# A nanobody against a YfhL family ferredoxin

A glutamate in a short helix, paired with two binder arginines at once, was the most distinctive residue of the starting site. The target was a YfhL family 4Fe-4S dicluster ferredoxin from Pseudomonadota, possibly one domain of the full protein, and the binder was a nanobody. Binding was never measured; all structures and effects described here came from computational prediction.

Target sequence: MALIITDECINCDVCEPECPNDAISMGEEIYQIDPLKCTECVGHFDEPQCQQVCPVSCIPQDPQWRESREALHAKYLALQARRPESGAGDGGREQDGAAAHDPRPVSQAGR

Starting nanobody: QVQLQESGGGLVQPGGSLRLSCSASGSTSGIIAEGWYRQALGKQRELVANINRRGRVYYIDSVKGRFTISRDNAKNMVYLQMNSLKPEDTAVYFCNALVRESPYYYYIDDYWGQGTQVTVSS

Co-folded model of the target and the binder:
């Protein structure tokens, strides 16, 4: 399972355009994450982008199902194979470890 | 690095209007969302309005129909037009930007202005 959007969602739509797998859409009352498409951004980014942009911090990991980074990476590869025009081009970053990583200090409030 | 500067605050009578401006400078190409927050005396800072990367806007219920957020990407400006102002709108208003830091792609930072006071008094 992936990340989940909880009832605290205010429907601001800041998260939807930041999902690299197009997993986020408006549901009946609040935005929803498709768990079949959510990799927690593994393969694209070091951390979940939707979680970082949410002004009310309503996007936790789903507590029922935690996926290992290996499982999330396998999901990422499967999704990439199905996307004919997907060319994010960041699949190699995870393979190299964090050697080229820029560990900027993070001073964000409410994170 | 992004620097934000608010302007346009002031004292106004109930029913009046103000237009807040937020000028962004520095490495603005990484900005993915912008918004306005406010903090009344003794209260926590609260979101008022937001505009995402695609231009979709959000407003809290208490300001819907009275406030309008807009963005001019060519000038790196974000505006908050505030009409039909009420005493409960009195607060310091802060501009906020979310910025994806390049070239490493692993975090998003908040940037804040210093705030501009809006006072609505009879």
């Amino acid at each position: 399972m992936a990340l989940i959007i909880t009832d605290e969602c205010i429907n601001c739509d800041v998260c939807e355009p930041e999902c690299p797998n197009d997993a986020i859409s408006m549901g009946e009352e609040i935005y929803q994450i498709d768990p079949l498409k959510c990799t927690e951004c593994v393969g694209h980014f070091d951390e979940p982008q939707c979680q970082q942009v949410c002004p009310v911090s309503c996007i936790p990991q789903d507590p029922q199902w935690r996926e290992s980074r290996e499982a999330l990476h396998a999901k990422y590869l499967a999704l990439q194979a199905r996307r004919p025009e997907s060319g994010a081009g960041d699949g190699g970053r995870e393979q190299d470890g964090a050697a080229a990583h820029d560990p900027r200090p993070v001073s964000q409030a409410g994170r | 690095q992004v620097q934000l500067q608010e302007s346009g605050g002031g004292l106004v009578q109930p029913g009046g209007s103000l237009r807040l401006s937020c000028s962004a400078s520095g490495s603005t190409s990484g900005i993915i969302a912008e918004g306005w927050y406010r903090q009344a005396l003794g209260k926590q800072r609260e979101l008022v309005a937001n505009i995402n990367r695609r231009g979709r806007v959000y407003y809290i219920d208490s300001v819907k129909g009275r406030f309008t957020i807009s963005r001019d990407n060519a000038k790196n400006m974000v505006y908050l037009q505030m009409n039909s102002l009420k005493p409960e709108d009195t607060a310091v208003y802060f501009c906020n930007a979310l910025v994806r830091e390049s070239p490493y792609y692993y975090y998003i930072d908040d940037y804040w202005g210093q705030g501009t006071q809006v006072t609505v008094s009879s």

Residues were numbered sequentially along each chain, without an antibody numbering scheme. Each step made one mutation in the parent sequence, the best design up to that point, and was compared with it.

## Around target Glu18 and Asp46

In step 1, Arg53→Met in CDR2 reduced predicted binding. The arginine had formed a salt bridge with target Glu18 and a hydrogen bond to the backbone of target Pro17. Methionine can supply neither, which probably explains why the variant had no reliable docking position.

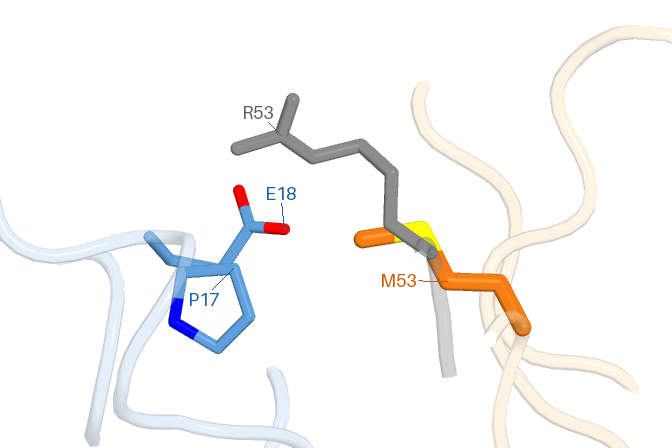
Arg53→Met beside target Pro17 and Glu18, with the old side chain gray, the new one orange and target residues blue. The close-ups each come from a single predicted structure, whose polar contacts are dashed; the text counts only contacts that most of the models share.

Step 2, Tyr106→Arg in CDR3, was predicted to impair binding. The tyrosine had rested against target Asp46, whereas the variant could not be placed with confidence. A nearby acid was apparently not enough to make a positive charge useful here.

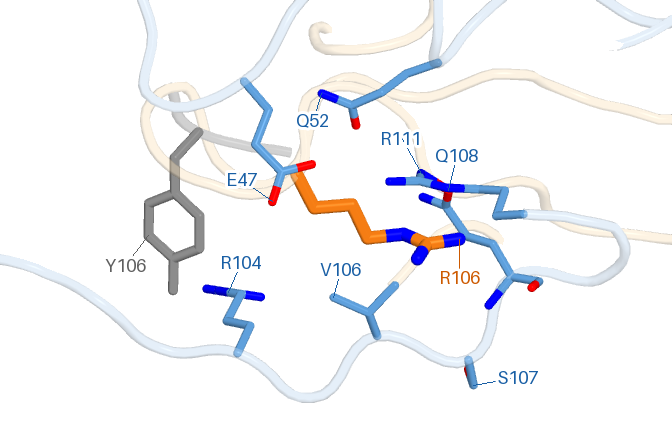
Tyr106→Arg laid onto the parent pose, near target Glu47, Gln52, Arg104 and Arg111.

Computed binding went down with Asn52→Arg in CDR2 at step 3. Asparagine had hydrogen-bonded to the backbone and side chain of target Asp13 while touching Val14. The variant's placement was uncertain, suggesting that arginine was too long for this close polar fit.

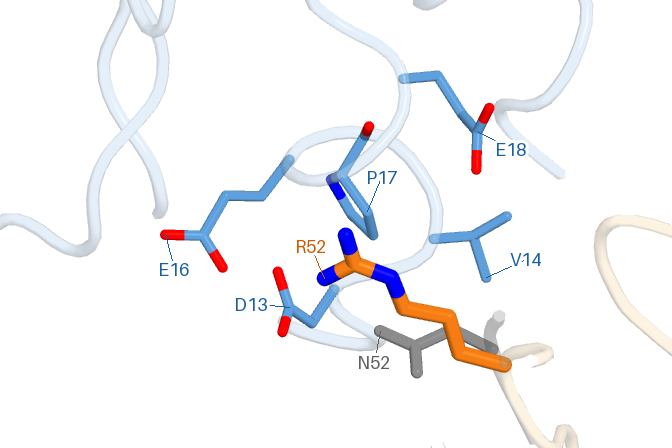
Asn52→Arg laid onto the parent pose, with target Asp13, Val14 and Glu16 to Glu18.

Ile32→Val in CDR1, step 4, was computed to be unfavorable. Isoleucine had packed against target Glu18, and the shorter valine may have fallen short of it. No dependable complex emerged.

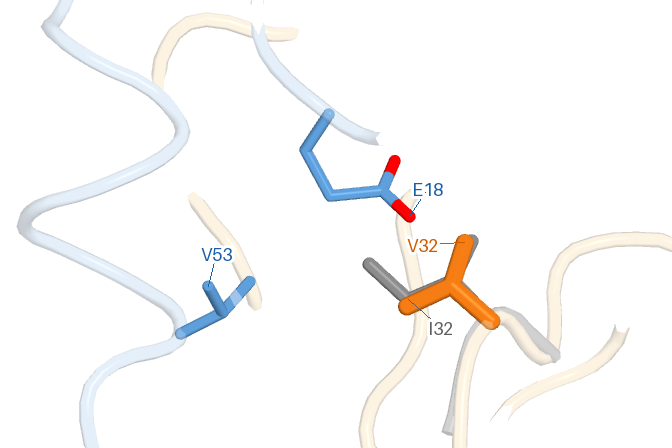
Ile32→Val laid onto the parent pose, with target Glu18 and Val53.

## CDR3 and the target's C-terminal tail

Step 5, Glu101→Asp, left predicted binding unchanged. The glutamate had only grazed target Arg104, and the aspartate made no persistent contact, so there seemed to be little to lose.

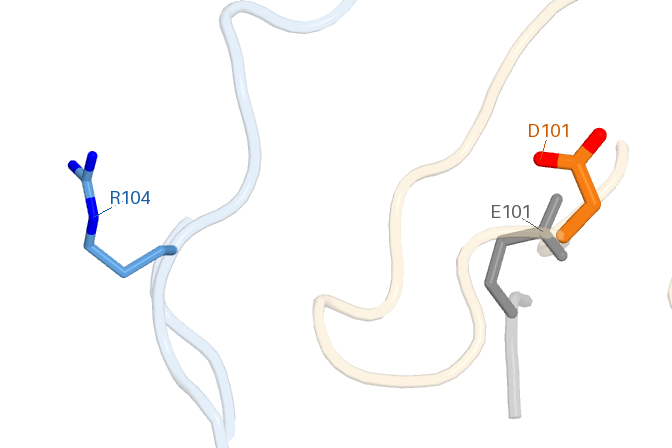
Glu101→Asp near target Arg104.

With Tyr104→Lys in step 6, computed binding stayed about level. Packing against target Asp102 gave way to a glancing contact with target Ala100, and the binder shifted. The ring's hold on the tail appeared dispensable.

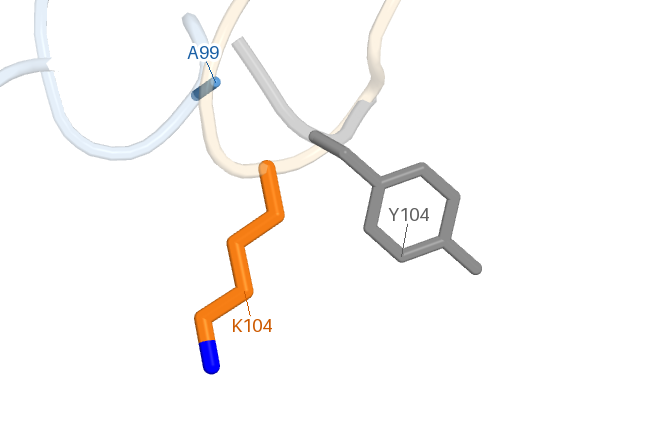
Tyr104→Lys near target Ala99, with the old binder laid onto the new pose.

Glu101→Tyr was likewise predicted to be neutral in step 7. The ring packed against target Arg104 more fully than the glutamate had, but contact with this probably flexible tail brought no evident benefit. The starting nanobody remained the parent sequence.

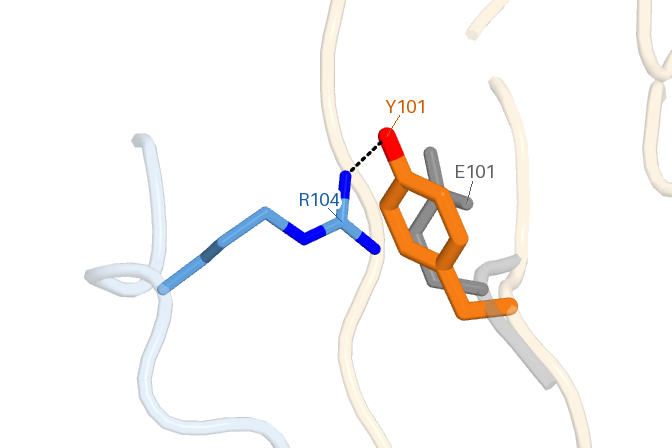
Glu101→Tyr beside target Arg104.

## The target's Ile10 loop

In step 8, Tyr58→Trp in CDR2 improved predicted binding and was carried forward. Tryptophan kept the tyrosine's packing on target Ile10 and Cys12 and added a hydrogen bond to the Ile10 backbone. The indole, a broad ring with its own NH donor, plausibly suited this nonpolar patch with an accessible backbone. The gain came despite a shift in pose and the loss of the salt bridge from binder Arg54 to target Glu16.

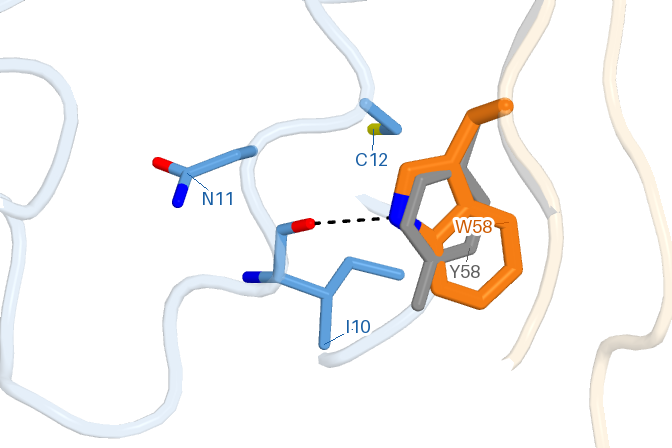
Tyr58→Trp against target Ile10, Asn11 and Cys12, with the old binder laid onto the new pose.

## Around target Phe45 and Pro17

Step 9, Tyr105→Gly in CDR3, made no appreciable difference to predicted binding. Tyrosine had only brushed target Asp46, and in the shifted complex glycine lightly touched Phe45, Asp46 and Gln49. The ring seemed to contribute little.

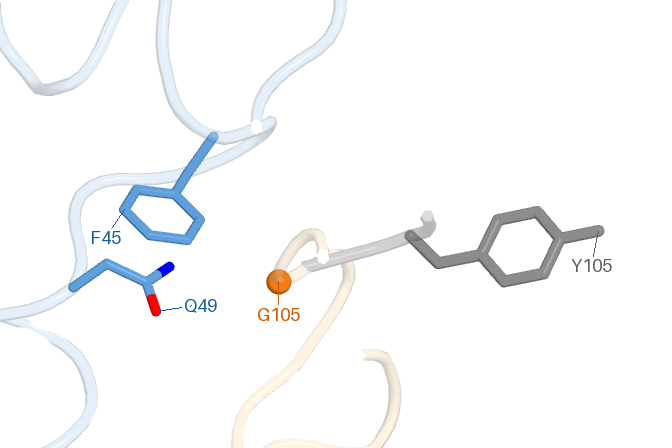
Tyr105→Gly near target Phe45 and Gln49, with the old binder laid onto the new pose.

Computed binding fell sharply with Tyr106→His in step 10. In this parent sequence the tyrosine lay against target Phe45, and the histidine variant found no convincing pose. The smaller, more polar ring may have packed poorly, although the contacts did not explain so large a loss.

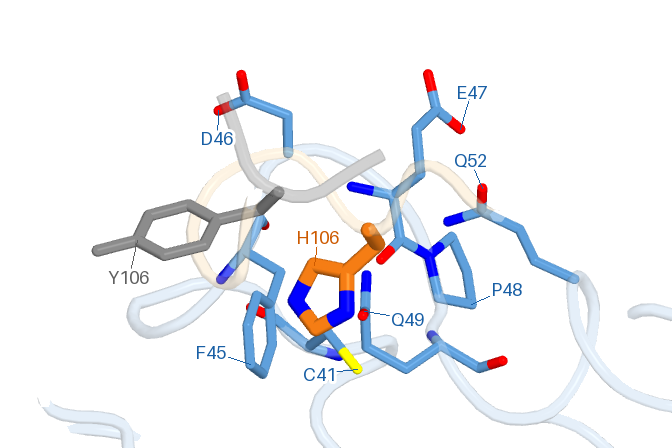
Tyr106→His laid onto the parent pose, with target Cys41, Phe45 to Gln49 and Gln52.

Arg54→Trp in CDR2, step 11, was predicted to diminish binding greatly. Arginine had packed on target Pro17, and with tryptophan the docking became unreliable. Rings often stack well on proline, but a flexible, positive side chain may have mattered more beside this acidic helix.

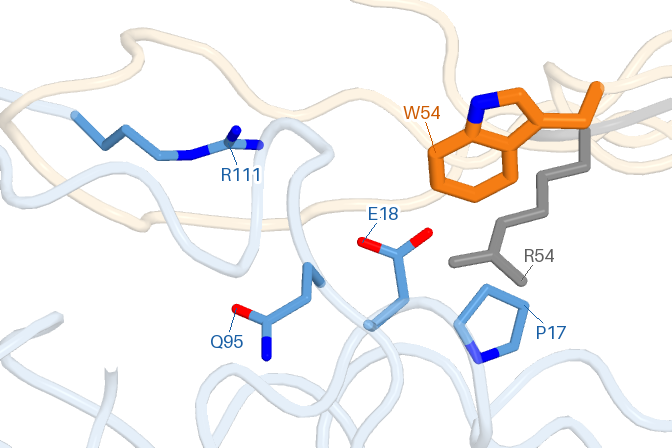
Arg54→Trp with target Pro17, Glu18, Gln95 and Arg111.

## Target Val14 and Val53

Step 12, Ala33→Val in CDR1, was predicted to boost binding and entered the parent sequence. Alanine had scarcely reached target Val14, whereas valine packed against it, presumably filling a small hydrophobic gap. The binder moved, and its Asn52 lost the hydrogen bond to the side chain of target Asp13.

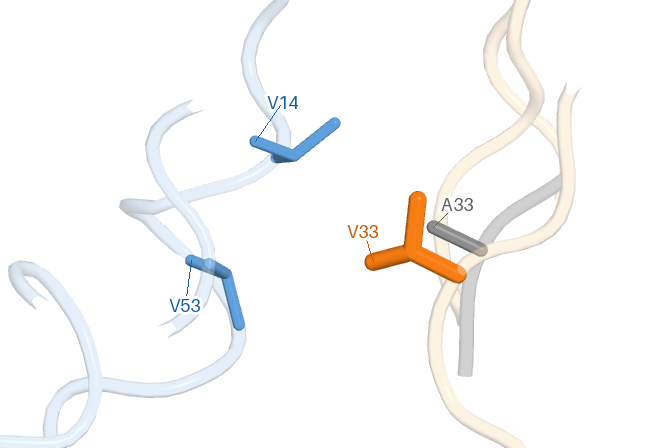
Ala33→Val with target Val14 and Val53.

Leu98→Phe in CDR3 was computed to be strongly unfavorable in step 13. Leucine had packed on target Val53, and the variant lacked a trustworthy pose. The rigid ring was probably too bulky for a space that leucine already filled.

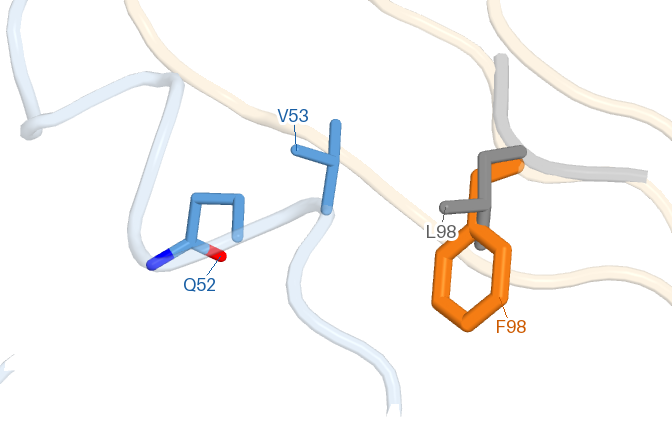
Leu98→Phe laid onto the parent pose, with target Gln52 and Val53.

## The target's Gln49 helix and nearby acidic residues

Computed binding went up with Tyr106→Gly in step 14, and the mutation was kept. Tyrosine had packed on target Phe45 and hydrogen-bonded through its backbone to Gln49. Glycine gave up the packing, but its backbone bonded to both Gln49 and Gln52. As the pose shifted, binder Tyr105 gained a backbone-to-backbone hydrogen bond with target Asp46, and binder Arg53 packed on target Glu18. Removing the side chain probably let the loop settle closer, an option that arginine and histidine had not offered.

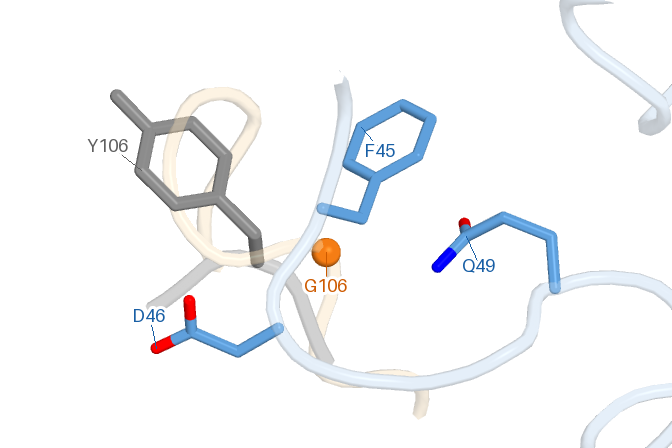
Tyr106→Gly with target Phe45, Asp46 and Gln49.

In step 15, Arg54→Asp greatly reduced predicted binding. The arginine had still been resting on target Pro17, and the variant could not be docked with any certainty. Aspartate would face repulsion from target Glu16, and both substitutions at this position pointed to a need for positive charge.

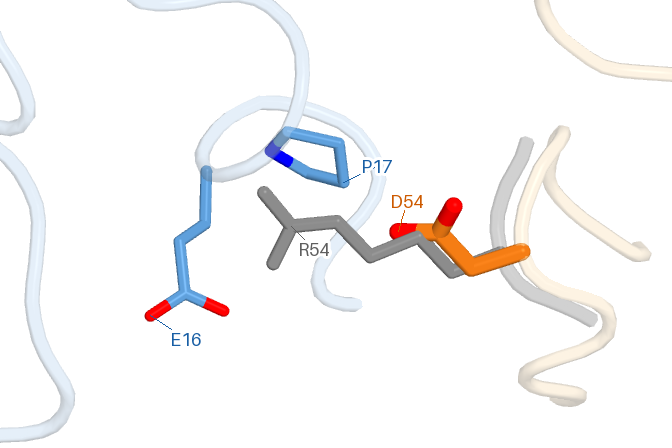
Arg54→Asp laid onto the parent pose, with target Glu16 and Pro17.

Gly106→Lys, step 16, was predicted to impair binding. Lysine hydrogen-bonded to the backbone of target His44 and packed on Phe45, which binder Arg100 also reached in the altered pose. However, the glycine's backbone bonds to target Gln49 and Gln52 disappeared. Binder Tyr105 also lost its bond and packing with target Asp46, and binder Ile108 lost its backbone bond to target Gln52. The new contacts apparently could not replace that network.

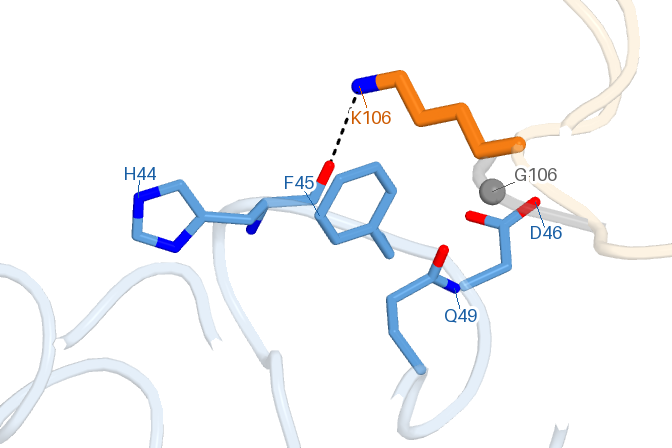
Gly106→Lys with target His44, Phe45, Asp46 and Gln49.

Predicted binding improved with Tyr105→Ser in step 17, and the serine was retained. Like tyrosine, it packed on target Asp46 and kept the backbone-to-backbone bond, so the local contacts did not explain the gain. The pose shifted, binder Tyr107 left target Glu47, and binder Arg54 gained packing and a salt bridge with target Glu94. That distant pairing may have contributed. Glycine had been neutral here, but in a different parent sequence, so the two small residues were not directly compared.

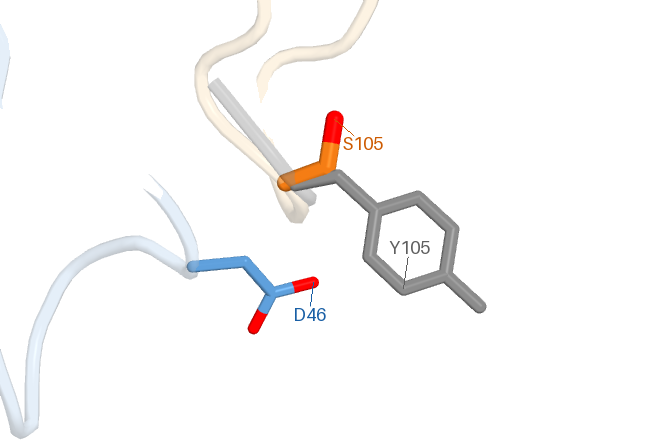
Tyr105→Ser beside target Asp46, with the old binder laid onto the new pose.

## The complete interface

The best design combined Ala33→Val, Tyr58→Trp, Tyr105→Ser and Tyr106→Gly. Its predicted binding was greatly improved over the start, and its interface was modelled with confidence.

Final nanobody: QVQLQESGGGLVQPGGSLRLSCSASGSTSGIIVEGWYRQALGKQRELVANINRRGRVWYIDSVKGRFTISRDNAKNMVYLQMNSLKPEDTAVYFCNALVRESPYSGYIDDYWGQGTQVTVSS

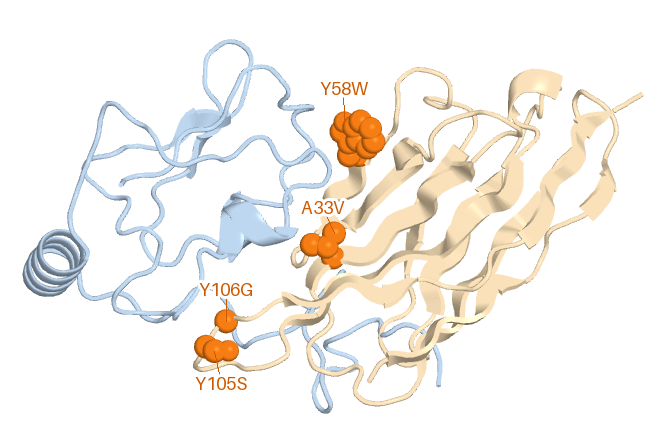
The final complex, with the target pale blue, the binder pale orange and the side chains that differ from the start as orange spheres.

## What the target favored

Along the target's acidic Asp13 to Glu18 stretch, the predictions favored binder arginines at positions 53 and 54, a compact polar asparagine at 52, and isoleucine over valine at 32. Binder Arg56 and Arg100 formed salt bridges with target Asp13 and Glu18, respectively, but were not varied. In the final model, target Gly92 to Asp96 also met CDR1, CDR2 and the framework, although contacts with such a glycine-rich tail warranted caution.

The nonpolar patches favored closely matched binder side chains: Trp58 on target Ile10 and Cys12, Val33 on target Val14, and Leu98 on target Val53. Near target Asp46, Gln49 and Gln52, the predictions favored backbone hydrogen bonds from CDR3, with serine at 105 and glycine at 106.

The changes to avoid, according to the predictions, were removing the positive charge at binder position 53 or 54, placing arginine at 52 or phenylalanine at 98, and putting arginine, lysine or histidine at 106. Mutations at binder positions 101 and 104, which faced the far end of the target's tail, offered no computed advantage.